The target was the transcription termination factor from Zymobacter.

Target sequence: MKIKMMLGSIVLATTSLMTISAQAAVATTPEQAVQGYFSTLERGDENGFFELMKMPEAMNKLPAQQQTEAKHQVFAGMQGAVKQEGGLKSLEVSKAQAGQDSAHMIVHYKAVTNSGQTHEEDVPVVKVGTYWKVGQ

Starting nanobody, numbered sequentially along the chain: EVQLVESGGGLVQTGGSLRLSCTASGSIFDFFYMGWYRQVPGTQYELVAGIFSGGTTVYEDSVKGRFTISRDNAKNTLYLQMNSLKPEDTGMYYCAGFDFRSFRLSWGQGTQVTVSS

Structure prediction before any mutation:
């Protein structure tokens, strides 16, 4: 068992007052991937955010340190964009629709920010192993 | 829906230079990643150079030191400066951008680069 452990002691749930997750975010449904994308962004979980995304192939060509820096810059930019509109007011995530095959689906979301702006998109979601990620 | 339009391709002799431009249309947007791709005749598309929103760049090995990618976010324009061109650089060059909201790669129509001996 690695791990990371793992962060804390093995204390069961008694230290569960810590709400910051050290574990990767995962999505077992396409809808959860889109929901998790917004929730990780809202709570500042950068690692969880990128665990829910299938990144462009160009990212794999960067050295690991540059990948980390690029991800940090992206996450900070995304948080800033949402904050510029006052934060997320509501999110509706529709049931996934079939894409090219059972491993490629489309999820519609409607996000409203506190500035009153509405953002609606159909986003691709792809199955990677047993989990779903936002991306192609 | 964002449109990408490339320009700056053409015919040039070996050793010459070209500068490609890719301008995004539509409302203000913020791409996580933009890149230049080329289609080598008879093969699939290959990445030439990419740039992430924070300025980090990536280059295909055969163009390192000869090509420079840059981005002007205020003008919604991506550039590729191509120096010391070789016949092997001949191909159709496409601009692509990865949009944070749709999580899709948007592609331009392409601009032809032809390098003669």
């Amino acid at each position: 068992m690695k791990i990371k452990m793992m962060l804390g002691s093995i204390v069961l749930a008694t230290t569960s007052l810590m709400t910051i997750s050290a574990q990767a975010a995962v999505a077992t449904t396409p809808e959860q991937a889109v929901q998790g994308y917004f929730s990780t962004l809202e709570r500042g979980d950068e690692n969880g955010f990128f665990e829910l995304m299938k990144m462009p192939e160009a990212m794999n060509k960067l050295p690991a340190q540059q990948q980390t820096e690029a991800k940090h810059q992206v996450f900070a930019g995304m948080q800033g964009a949402v904050k510029q509109e006052g934060g997320l007011k509501s999110l509706e995530v529709s049931k996934a629709q079939a894409g090219q095959d059972s491993a490629h689906m489309i999820v519609h979301y409607k996000a409203v920010t506190n500035s009153g702006q509405t953002h609606e998109e159909d986003v691709p979601v792809v199955k990677v192993g047993t989990y779903w990620k936002v991306g192609q | 829906e964002v449109q990408l339009v490339e320009s700056g391709g053409g015919l040039v002799q070996t050793g010459g230079s070209l500068r490609l431009s890719c301008t995004a249309s539509g409302s203000i947007f913020d791409f996580f990643y933009m890149g230049w791709y080329r289609q080598v005749p008879g093969t699939q598309y290959e990445l030439v150079a990419g740039i992430f929103s924070g300025g980090t760049t990536v280059y295909e090995d055969s163009v390192k030191g000869r090509f420079t990618i840059s981005r002007d976010n205020a003008k919604n324009t991506l550039y590729l400066q191509m120096n010391s061109l070789k016949p092997e650089d001949t191909g159709m060059y496409y601009c692509a951008g990865f949009d944070f909201r749709s999580f899709r790669l948007s592609w331009g129509q392409g601009t032809q680069v032809t390098v003669s001996s």

All structures and binding outcomes here were computed, and none was measured.

Here's my read on G55M: probably no real difference in affinity. Neither glycine nor methionine at this CDR2 position held a steady contact with the target, so the extra bulk apparently had little to work with. The starting design remained the parent, the design on which changes were made and against which they were compared.

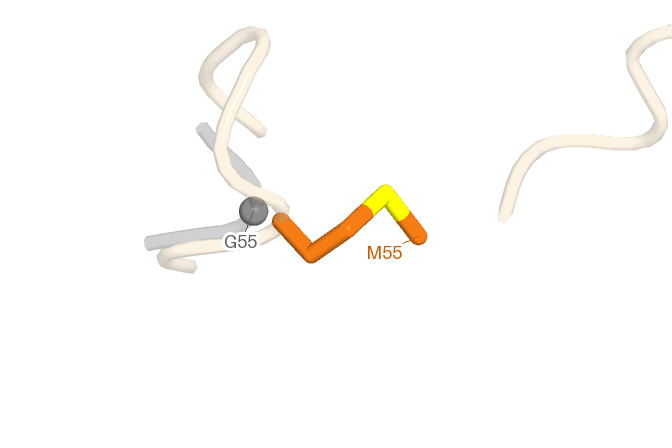
G55M, with no target residue near enough to draw; close-ups show old side chains in gray, new ones in orange and target residues in blue. In every panel, a dashed line is a polar contact in that particular model; only those that persist from model to model count as bonds in the text.

Let's talk about F100S, which was predicted to hurt binding. In CDR3, F100 had rested against the target's helical V74 and M78, and its backbone had hydrogen-bonded to target Y37. The variant could not be placed reliably, perhaps because a small, polar serine could not cover that hydrophobic patch. The parent was kept.

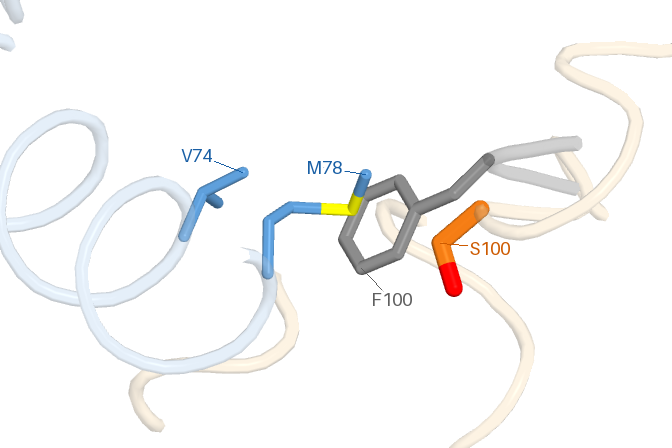
F100S laid onto the parent's pose, with target V74 and M78.

Y33D appeared, in the prediction, to impair binding. The CDR1 tyrosine had lain against target A58, whereas the aspartate variant had no dependable binding position. Trading a broad ring for a short, charged group probably suited this nonpolar spot poorly, and the change was dropped.

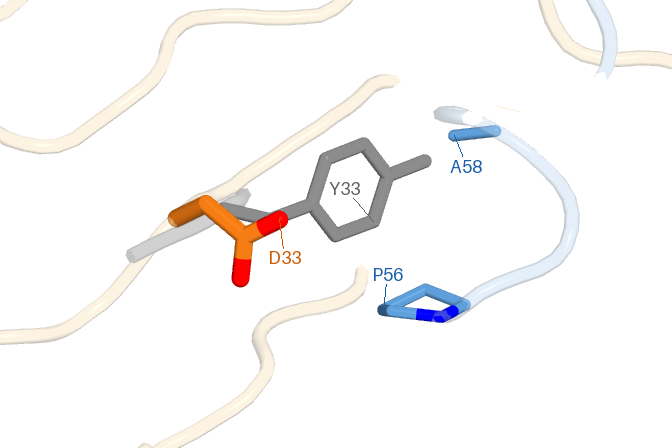
Y33D with target P56 and A58.

For F52V, F98W and L105N together, the predicted call was no real difference. The binder shifted: position 52 in CDR2 traded target A58, M59, L62 and A70 for V74, and position 98 in CDR3 traded target P56 for M53. N105 only grazed target P56 and Q136, lacking the leucine's backbone hydrogen bond to Q136. Gains and losses may have balanced, and the parent stayed.

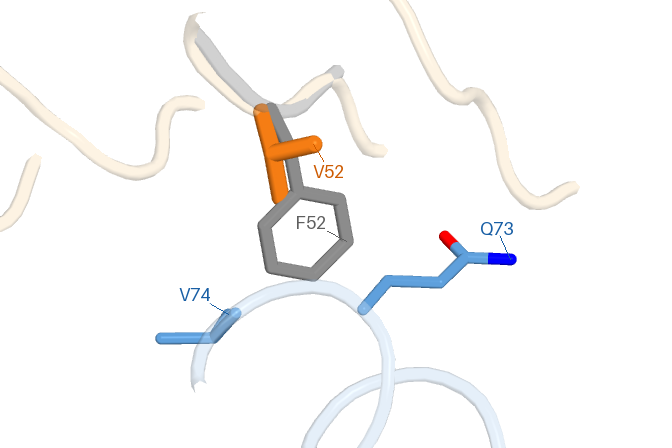
F52V with target Q73 and V74, the old binder laid onto the new pose.

My read on Y33Q, R104L and L105P together was a probable loss in affinity. The parent's Y33 had met target A58, its R104 had lain along target P124 and Q136, and its L105 backbone had bonded to Q136. The variant's placement was uncertain, and no single change could be blamed. None was kept.

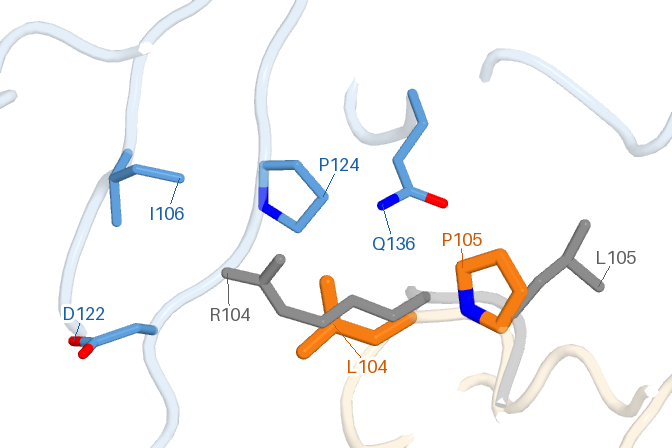
R104L and L105P laid onto the parent's pose, with target I106, D122, P124 and Q136.

Next came T57A, V58K and F103K, which together were predicted to hurt binding and left no trustworthy pose. In CDR2, T57 had brushed target L62 and Q66, and V58 had touched target K61. In CDR3, F103 had nestled among target Y37, M53, V123, P124 and V134. Lysine could have been unwelcome beside another lysine or within that hydrophobic cluster, but these effects were not separated. The parent stood.

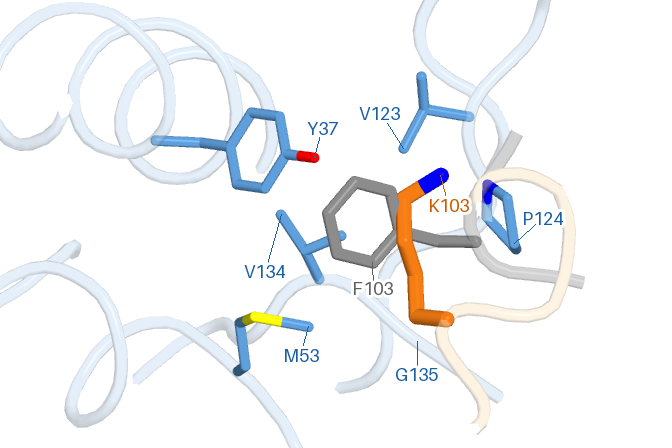
F103K with target Y37, M53, V123, P124, V134 and G135.

F100R appeared to impair modelled binding. The phenylalanine's contacts with target V74 and M78 gave way to an unresolved pose, and the change was discarded. Since both small serine and long arginine fell short, the patch seemed to favor a hydrophobic side chain rather than size alone.

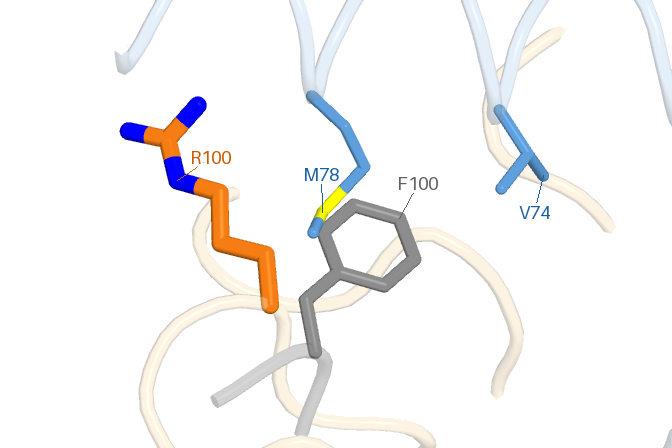
F100R with target V74 and M78.

On R101S, the predicted call was worse. This CDR3 arginine had lain against target E121, with its backbone hydrogen-bonded to target Y109, both in strands. Serine gave no reliable placement, possibly for want of arginine's reach or positive charge, and was not kept.

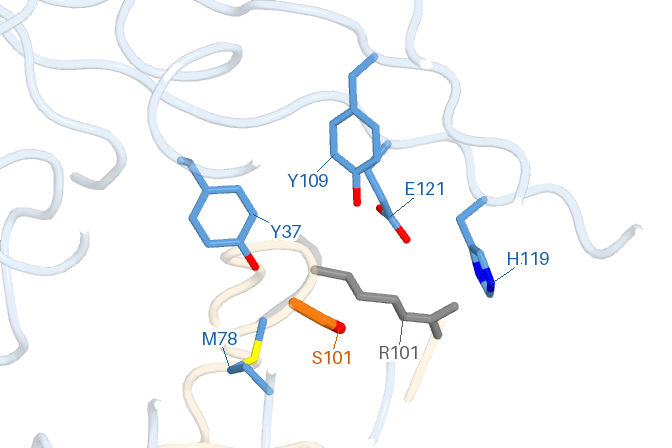
R101S laid onto the parent's pose, with target Y37, M78, Y109, H119 and E121.

My read on R101N was a probable loss in affinity. Again the arginine's contacts with target Y109 and E121 were replaced by an uncertain pose. Asparagine can form hydrogen bonds but is short and neutral, suggesting that polarity alone was insufficient. R101 stayed.

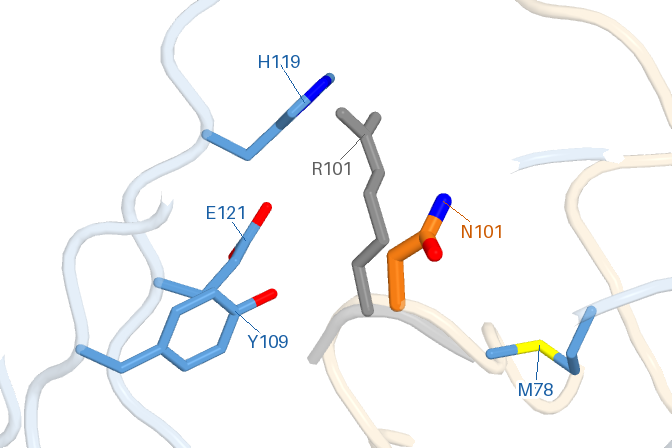
R101N laid onto the parent's pose, with target M78, Y109, H119 and E121.

Let's talk about G54M, which was predicted to help binding greatly. The CDR2 glycine had made a backbone hydrogen bond to target Q73; methionine instead leaned on target A70, which binder F32 now reached too. The added nonpolar contact apparently outweighed losing both that bond and the one from binder F100 to target Y37. This variant became the parent.

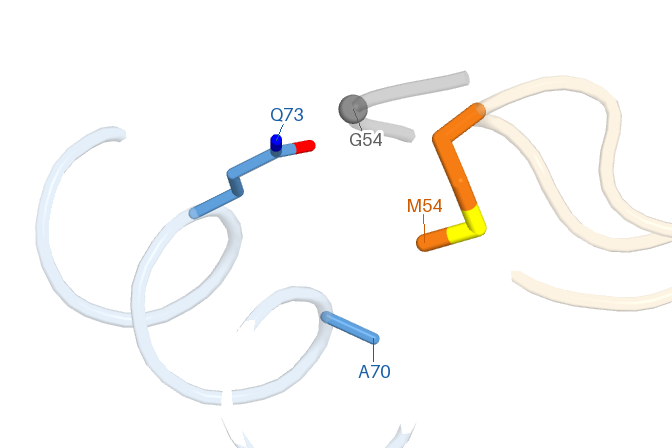
G54M with target A70 and Q73.

L105P, by itself, appeared to impair modelled binding severely. The leucine's backbone had hydrogen-bonded to target Q136, and the proline variant could not be positioned with confidence. Proline lacks a backbone NH and restricts loop shape, either of which might have mattered in this version of CDR3. The G54M parent was retained.

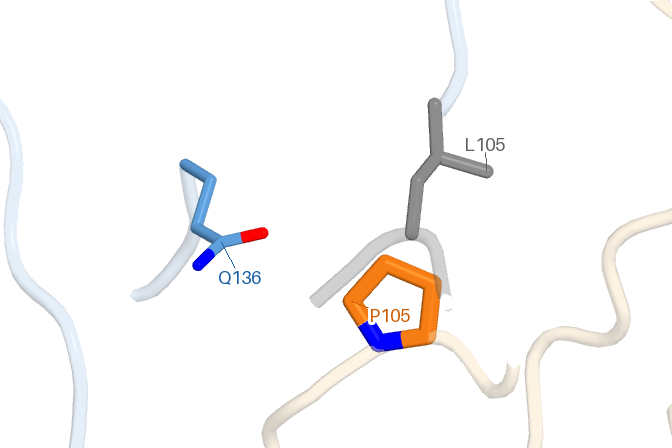
L105P with target Q136.

For D99H, F103P and L105P together, the predicted call was better. The pose shifted, and H99 skimmed target M78, where aspartate had held no steady contact. P103 kept target Y37 and V123 and added Y109, giving up M53, P124 and V134, while P105 only brushed target Q136. Binder R101 newly reached target A81 and hydrogen-bonded to Q84.

Given the result for L105P alone, that proline's effect evidently depended on its neighbors, perhaps through a reshaped CDR3. No single change could take the credit, and all three entered the parent.

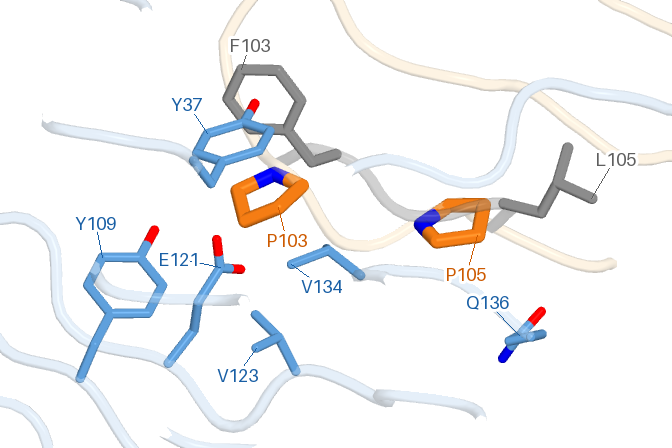
F103P and L105P with target Y37, Y109, E121, V123, V134 and Q136, the old binder laid onto the new pose.

My read on H99I was a probable large loss in affinity. Both side chains only grazed target M78, so direct contact did not explain it. Binder P103 gained target V134, but R101 lost its hydrogen bond to target Q84, hinting that histidine helped arrange the loop. H99 stayed.

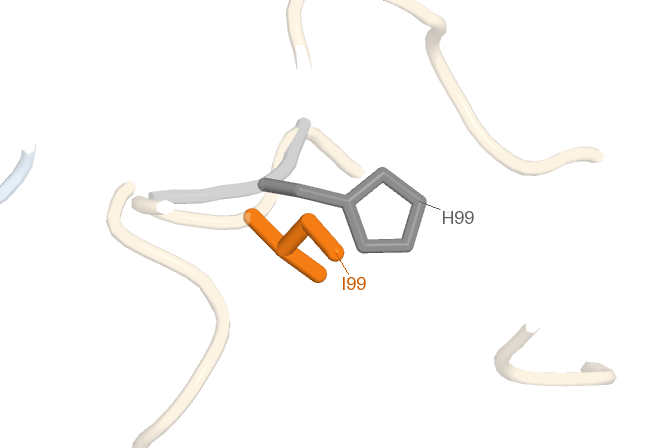
H99I, with no target residue near enough to draw.

Then came F98L, which was predicted to help binding. Leucine preserved the contact with P56 in a target loop. Elsewhere, binder P105 gained target P124 and binder F32 lost target P56. The smaller side chain may have let CDR3 settle more comfortably, though the contacts offered no clear cause. L98 was carried forward.

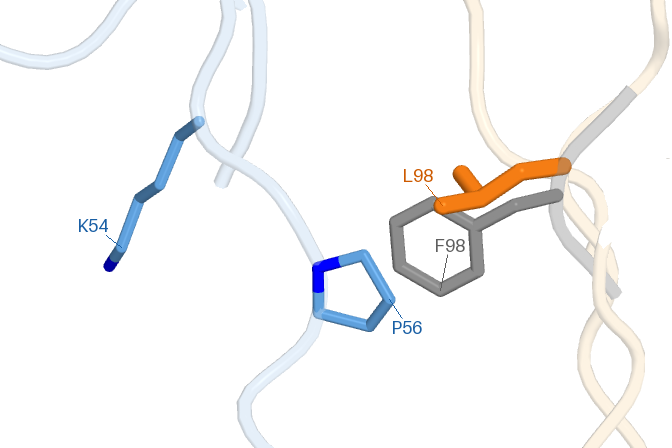
F98L with target K54 and P56.

V58A appeared to improve modelled binding. The binder's valine had touched target A58, K61 and L62, whereas alanine touched only target A58. Its neighbors gained, however: framework L47 reached target E57, and CDR2's F52 and T56 reached target P56 and L62, respectively. Less bulk plausibly let this face sit closer, and the change was kept.

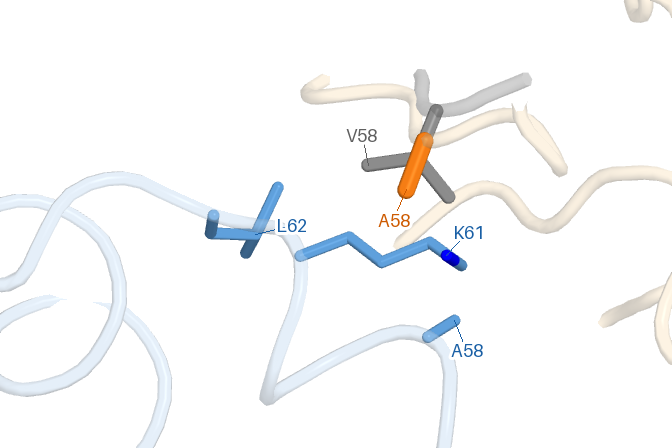
Binder V58A with target A58, K61 and L62.

The best design overall carried G54M, V58A, F98L, D99H, F103P and L105P. It was predicted to bind far better than the starting nanobody, with a confidently modelled interface.

Final sequence: EVQLVESGGGLVQTGGSLRLSCTASGSIFDFFYMGWYRQVPGTQYELVAGIFSMGTTAYEDSVKGRFTISRDNAKNTLYLQMNSLKPEDTGMYYCAGLHFRSPRPSWGQGTQVTVSS

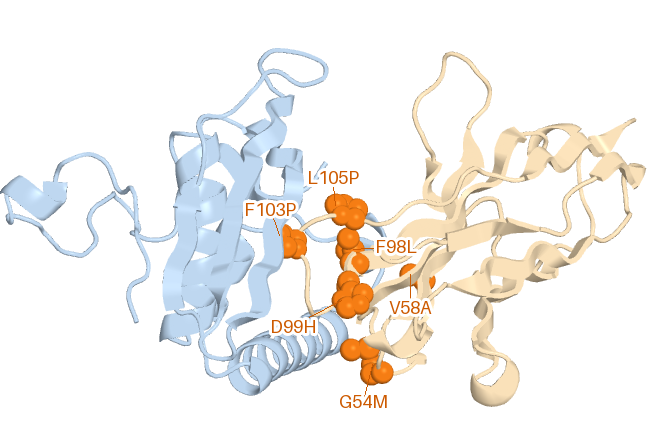
The final complex, with the target pale blue, the binder pale orange and side chains that differ from the start as orange spheres.

For this target, the predictions favored broad nonpolar coverage. Binder F32 covered target M53, M55, V74 and M78, while F100 covered V74, G77 and M78. Binder Y33, L47 and F52 gathered around target A58. They also favored methionine at binder position 54, finally resting against target Q73, a small alanine at 58 and leucine over phenylalanine at 98.

In CDR3, they favored the long, positive R101, which ended with hydrogen bonds to target Q84 and the A81 backbone, plus a salt bridge to E85. Binder S102 and R104 met target E121. H99, P103 and P105 were favored as a set, with P103 against target Y37, Y109 and V123, and P105 against P124 and Q136.

The predictions argued against aspartate at binder position 33, polar or charged replacements at 100, short neutral residues at 101, isoleucine at 99, and proline at 105 without its accompanying loop changes.